The target was large ribosomal subunit protein uL29 from Acidobacteriota.

Target sequence: MKKREEVDKLREMSDEEMREETGRLKESLFRLNFKLALGETDAVKTIRREKKTLARIQTMLNERRREQST

Starting nanobody, numbered sequentially rather than by an antibody scheme: EVQLLESGGGEVQPGGSLRLSCAASGFTFSTSTMSWYRQAPGKQREWVSTITAIGSTKYAESVKGRFTISRDNAKNTLYLQMSSLRAEDTAVYYCAKAEFLIQILGGDPPDYWGQGTLVTVKP

Computed backbone of the complex, before any changes:
């Protein structure tokens, strides 16, 4: 029940919103990796989280493409 | 440091309206995803609405058509216009900041919270 409700909320994201989030995640990861190179080790946790989030978006986009193709 | 300060709460009659404000500082407001949450007495905090940096808006089903989220990037201020208020809308309302829309819609908590402002809809 709760897992299905979370999936339903995520389905409310448009493909445009997902693509915008992807771009923002990539820019954020670029800046965070730069901060890490300057010795800001606090960035490591955020980098891990944002990589996981980007993978989640890519999975959702791939699932939508498969649904549309069938 | 990130600071979020809510205001505009108060007592209102059923069917009434209120506008909540959230003054934001310590981060780039114009590129942030901003949300409102609320917590009724004895309940868990629940998501109300989110606005993205590009102006895309999302609402919890319980408030669709009654609440409007907006932002003023020149004033670093987030707003929630509440209309047709009901007793079940009584709660402490929180301004919240997250980096990404998918974080909020996926059920993850936001990164930062304000102190909250109380909205009471009289019976």

All structures and binding changes here were computed, not measured, and reflect how a prediction rated each variant's interface.

The first variant, L101A+I102L in the binder's CDR3, ranked about level with the starting design, which remained the reference. Alanine gave up the packing of L101 against target M13 and E17, while L102 kept target M13 and I57 and exchanged R56 for L10. Both positions still hydrogen-bonded to target E21 through their backbones, which requires no particular side chain. New contacts elsewhere, including binder I54 against target E17, may have offset the losses.

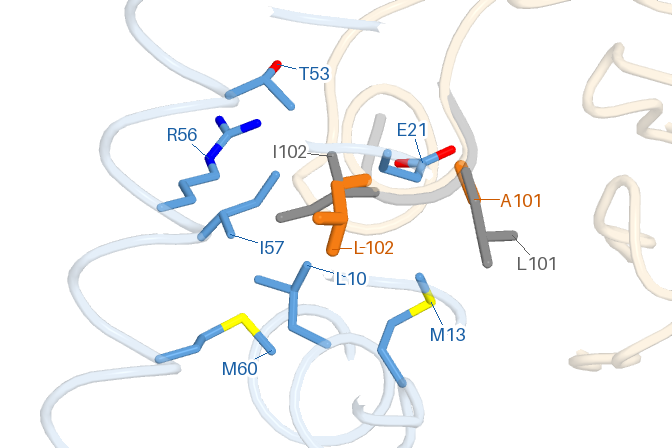
L101A+I102L near target L10, M13, E21 and I57, with old side chains in gray, new ones in orange and target residues in blue. The close-ups each come from a single predicted structure, whose polar contacts are dashed; only those that persist from model to model count as bonds in the text.

L101N+D111Y, also in CDR3, was disfavored by the calculation. In the reference, binder L101 lay against target M13 and E17, and binder D111 formed a salt bridge with target R49. The variant could not be placed reliably, so its contacts were unknown. Either the loss of nonpolar surface or the loss of the charge pair could have been responsible.

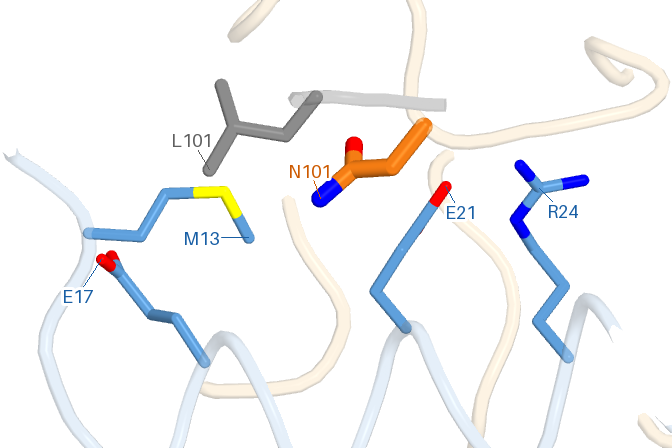
The L101N mutation with target M13, E17, E21 and R24.

The CDR3 pair F100T+L105M ranked lower than the reference. Binder F100 had covered a helical patch made of target E21, R24, L25 and E50, and binder L105 had rested on target M13. No dependable pose emerged for the variant. Small, polar threonine was plausibly a poor replacement for the ring, although its effect could not be separated from that of the methionine.

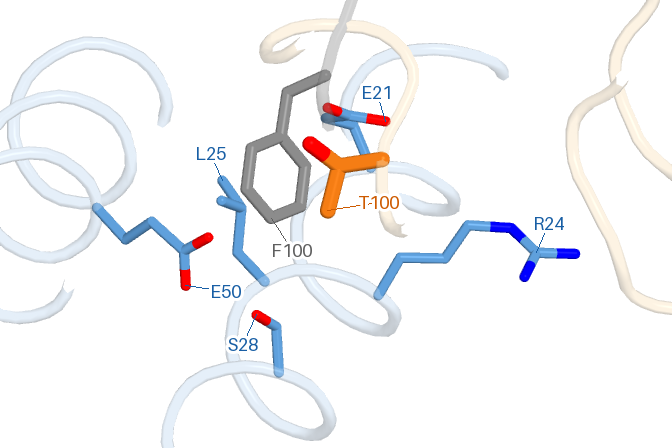
The F100T mutation with target E21, R24, L25 and E50.

G106F, a single mutation in CDR3, was expected to enhance affinity greatly and became the new reference. Glycine had only grazed target E6, L10 and R56, whereas phenylalanine packed against M1, E6, K9 and L10 at the target's N-terminal end. The ring probably buried surface that glycine had left uncovered, including the carbon stems of glutamate and lysine, which can pack against nonpolar groups despite their charged tips. Elsewhere, binder I54 gained contact with target E16 and E17, and binder I102 lost target I57.

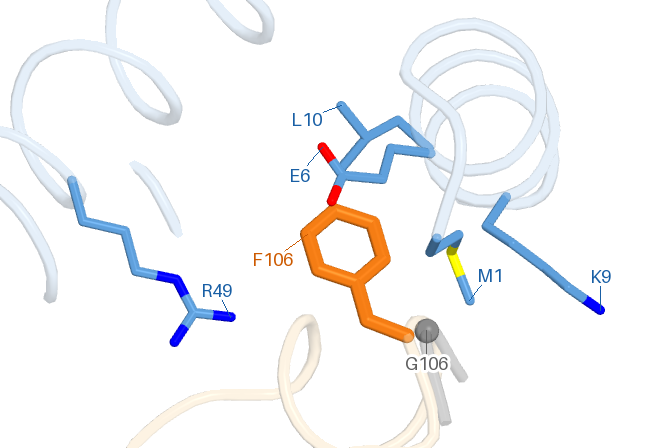
G106F with target M1, E6, K9 and L10, with the earlier binder laid onto the variant's pose.

I54R in CDR2 left the ranking essentially unchanged and was not kept. Isoleucine had touched target E16, E17 and E20, while arginine packed only on E20 and made a backbone hydrogen bond to it. Despite these acidic neighbors, no salt bridge appeared. New hydrogen bonds from binder T52 and A53 to target E20 may have balanced the reduced packing.

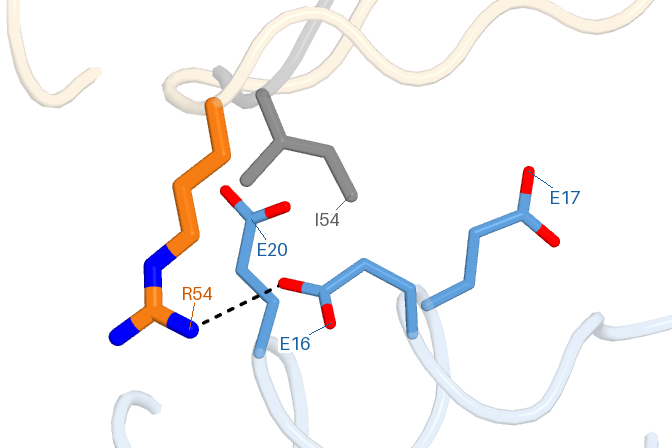
I54R beside target E16, E17 and E20.

The calculation neither favored nor disfavored F100V in CDR3, so the reference stood. Valine held on to target R24 and L25 but no longer reached E21, S28 or E50, and binder F106 picked up target R49 and T53. This suggested that position 100 did not need an aromatic ring, and that a smaller nonpolar group could serve.

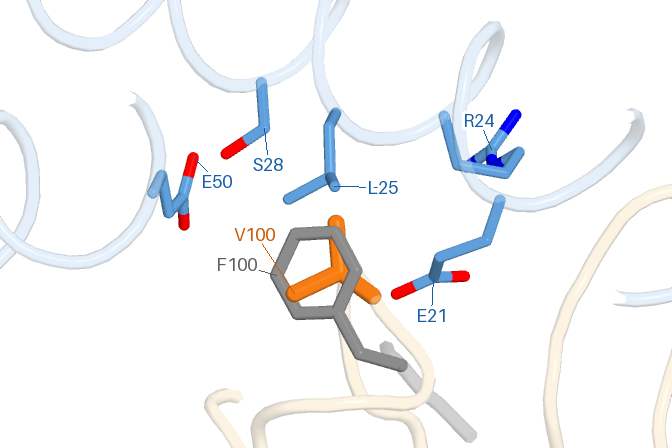
F100V among target E21, R24, L25, S28 and E50.

I54S+F100H, spanning CDR2 and CDR3, ranked worse. Serine replaced the packing on target E16, E17 and E20 with hydrogen bonds to E20. Histidine hydrogen-bonded to target E50 but packed only on L25. Both mutations thus traded nonpolar contact for polar bonds, possibly a poor exchange because polar groups must first give up their bonds to water. Neither could be blamed alone.

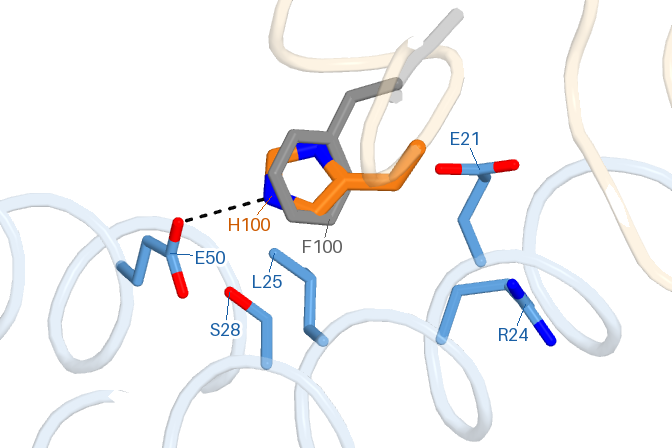
The F100H mutation with target R24, L25 and E50.

E99V+I102R in CDR3 was strongly disfavored. Binder E99 had only skimmed target R24, S28 and R31, but binder I102 had packed against target E21 and T53 and bonded to E21 through its backbone. The prediction gave the variant no trustworthy placement. Forcing a long, charged arginine into an isoleucine's packing site was a plausible cause, though removing the glutamate could also have mattered.

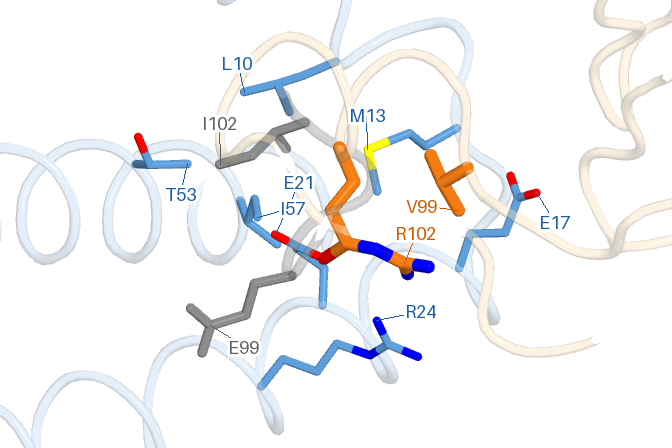
E99V+I102R with target M13, E21, R24, T53 and I57.

T33V+K58R, in CDR1 and CDR2 respectively, ranked higher, and both mutations joined G106F in the reference. Binder position 33 had no persistent target contact before or after. Binder R58 did what lysine had done, forming a salt bridge with target E17 and a hydrogen bond to the backbone of target E12. The contacts therefore did not explain the gain or show which mutation supplied it.

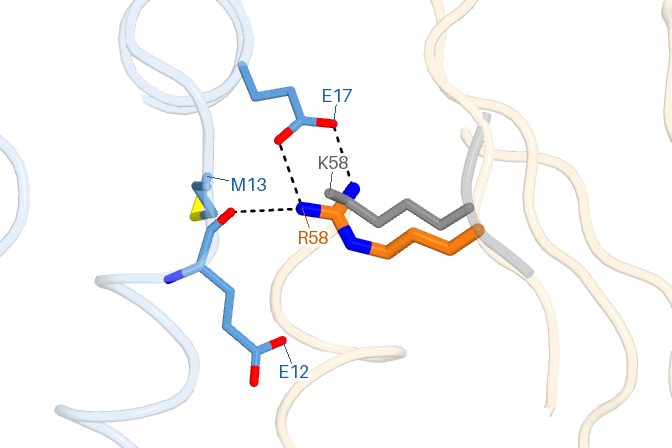
K58R beside target E12, M13 and E17.

A large reduction in affinity was expected for R58N+F100P, in CDR2 and CDR3. The variant's pose was too uncertain to interpret. Neutral asparagine could not have reproduced the salt bridge to target E17, and proline was unlikely to cover the target patch around R24 and L25 as phenylalanine had. Proline also restricts the backbone and may have distorted CDR3.

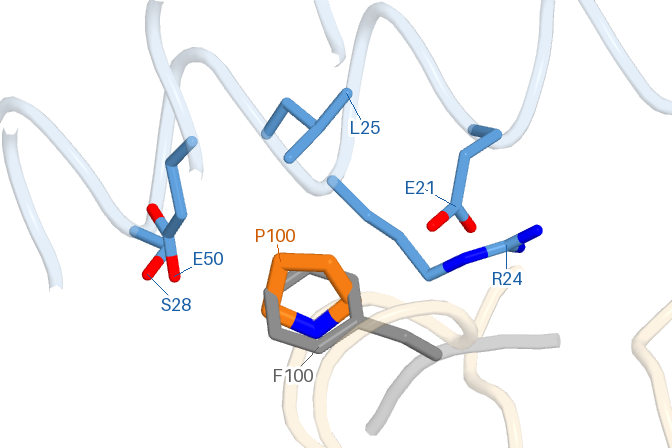
The F100P mutation with target E21, R24, L25 and E50.

R58H+F100H, at the same binder positions, ranked far below the reference. H58 hydrogen-bonded to target E17, but the salt bridge and the bond to the target E12 backbone were gone. H100 packed on target R24 and L25 and bonded to E50, while losing E21 and S28. Histidine is polar yet mostly uncharged at neutral pH, so it probably supplied neither the charge of arginine nor the nonpolar face of phenylalanine.

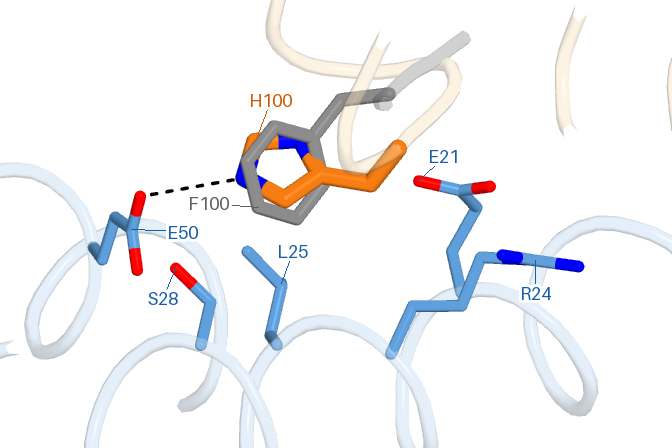
F100H among target E21, R24, L25, S28 and E50.

With T31W+R58Y, in CDR1 and CDR2, the design ranked much worse. Binder T31 had made only glancing contact with target R24, while binder R58 had engaged target E12 and E17. No reliable arrangement of the complex was found. The result fitted a need for positive charge at position 58, although that charge was never removed on its own, and the bulky tryptophan may have contributed.

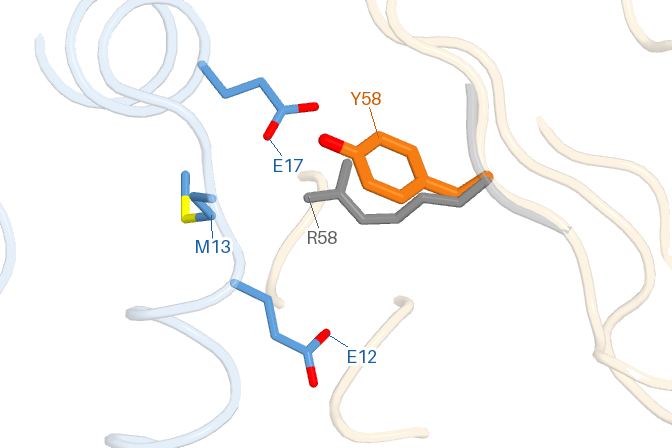
R58Y near target E12, M13 and E17, with the variant laid onto the reference's pose.

S56R in CDR2 was expected to reduce affinity. Serine had packed against target E17 and hydrogen-bonded to it. Arginine kept the packing, formed a salt bridge with E17 and reached the backbone of target E12, so the contacts offered no clear reason for the drop. One possibility was crowding of like charges, since binder R58 already used the same partners.

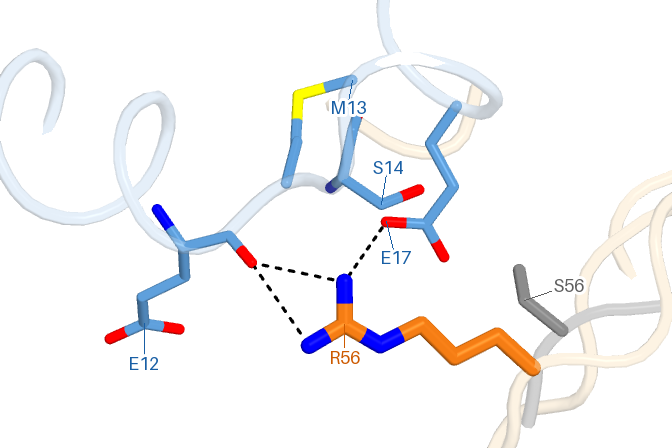
S56R with target E12, M13, S14 and E17.

I54V+F100L, in CDR2 and CDR3, was favored by the calculation and was carried forward as the reference. Valine preserved the packing on target E16, E17 and E20, and leucine retained target E21, R24, L25 and E50, releasing only S28. Binder E99 now lay against target S28, and binder F106 reached target T53. Smaller side chains that stayed nonpolar may have let the loops settle more closely, but neither mutation was tested alone.

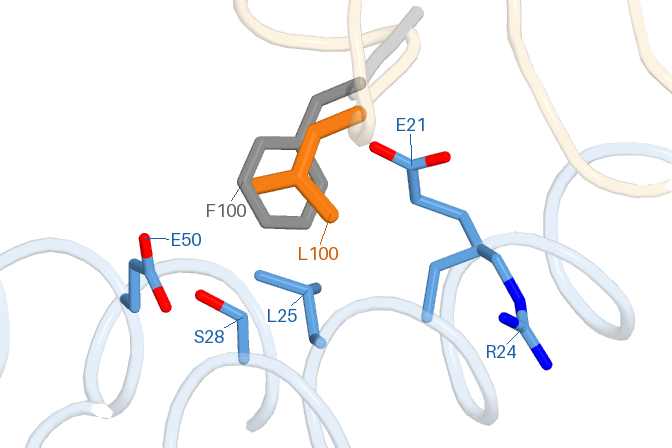
F100L among target E21, R24, L25, S28 and E50.

T31S+R58K, in CDR1 and CDR2, ranked lower. Binder position 31 stayed at the fringe of the interface, and K58 kept the salt bridge to target E17. Elsewhere some contacts formed, but binder A53, E99 and L101 lost their packing on target E20, S28 and M13, respectively. Together with T33V+K58R, this hinted that arginine suited position 58 better than lysine, though each comparison included a second mutation.

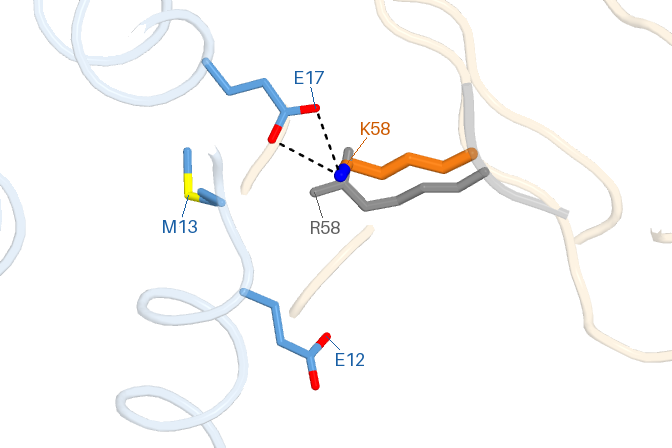
R58K beside target E12, M13 and E17.

D108K in CDR3 made no appreciable difference to the ranking and was not adopted. Aspartate had formed a salt bridge with target R49, whereas lysine had no lasting target contact. That bridge apparently contributed little, as is common for charge pairs that remain exposed to water.

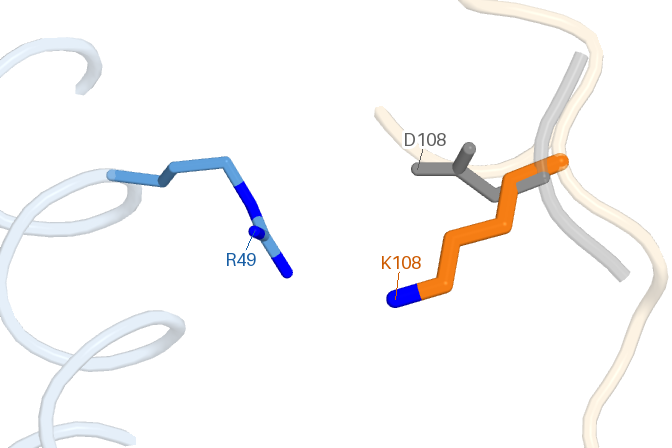
D108K beside target R49.

The calculation disfavored F106E in CDR3. Glutamate still lay against target M1, E6 and K9, but it lost L10 and T53 and brought a negative charge close to E6. Reduced nonpolar burial and charge repulsion probably both counted against it. Along with G106F, this pointed to a preference for a large hydrophobic group here.

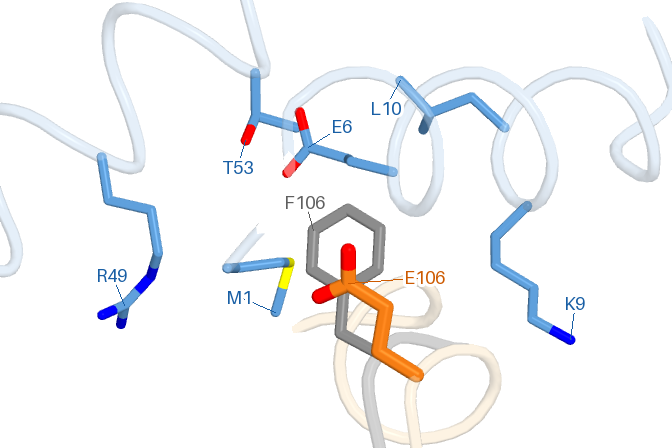
F106E with target M1, E6, K9, L10 and T53.

A53L+L101E, in CDR2 and CDR3, was expected to reduce affinity sharply. Binder L53 packed on target E20 just as alanine had. Binder E101 kept the backbone bond to target E21 and gained a salt bridge with target R24, but it lost the packing on M13 and E17 and sat close to the negative charges of E17 and E21. Repulsion and lost packing made L101E the likelier cause, although it was not isolated.

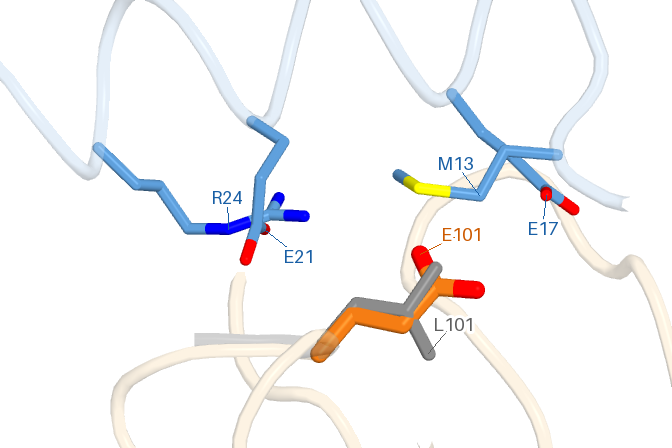
L101E among target M13, E17, E21 and R24.

The best design overall was T33V+I54V+K58R+F100L+G106F, which ranked far higher than the start and had a confidently predicted interface.

Its sequence: EVQLLESGGGEVQPGGSLRLSCAASGFTFSTSVMSWYRQAPGKQREWVSTITAVGSTRYAESVKGRFTISRDNAKNTLYLQMSSLRAEDTAVYYCAKAELLIQILFGDPPDYWGQGTLVTVKP

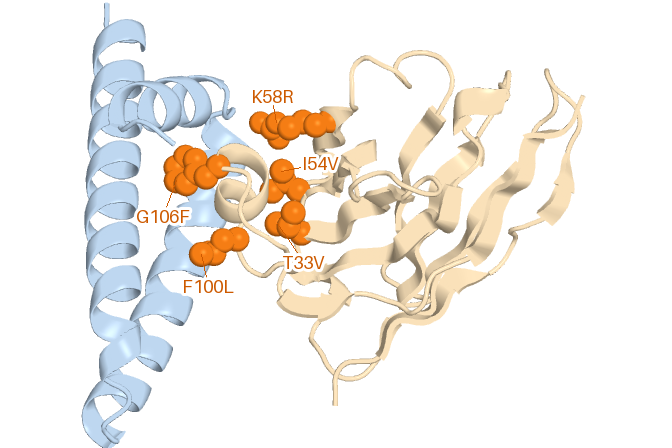
The whole final complex, with the target in pale blue, the binder in pale orange and the side chains that differ from the start as orange spheres.

Against this highly charged target, the predictions favored a largely nonpolar stretch of CDR3. The clearest preference was for a large hydrophobic side chain at binder position 106, where phenylalanine covered target M1, E6, K9, L10 and T53. Binder position 100 accepted leucine, phenylalanine or valine against target R24 and L25. Binder L101 and L105 covered target M13, binder I102 packed on target T53, and the backbones of 101 and 102 bonded to target E21.

In CDR2, the predictions favored a positive residue at 58, probably best arginine, paired with target E17. They also preferred serine to arginine at 56, and the best design had a compact nonpolar residue at 54 against target E16, E17 and E20. The salt bridge from binder D108 appeared dispensable.

The changes to avoid, according to the calculation, were acidic residues at binder positions 101 and 106, polar residues or proline at 100, arginine at 56 or 102, and loss of the charge at 58. Of these warnings, only those at 56 and 106 rested on single mutations. A new hydrogen bond or salt bridge was no guarantee of a better ranking, especially when it came at the cost of nonpolar packing.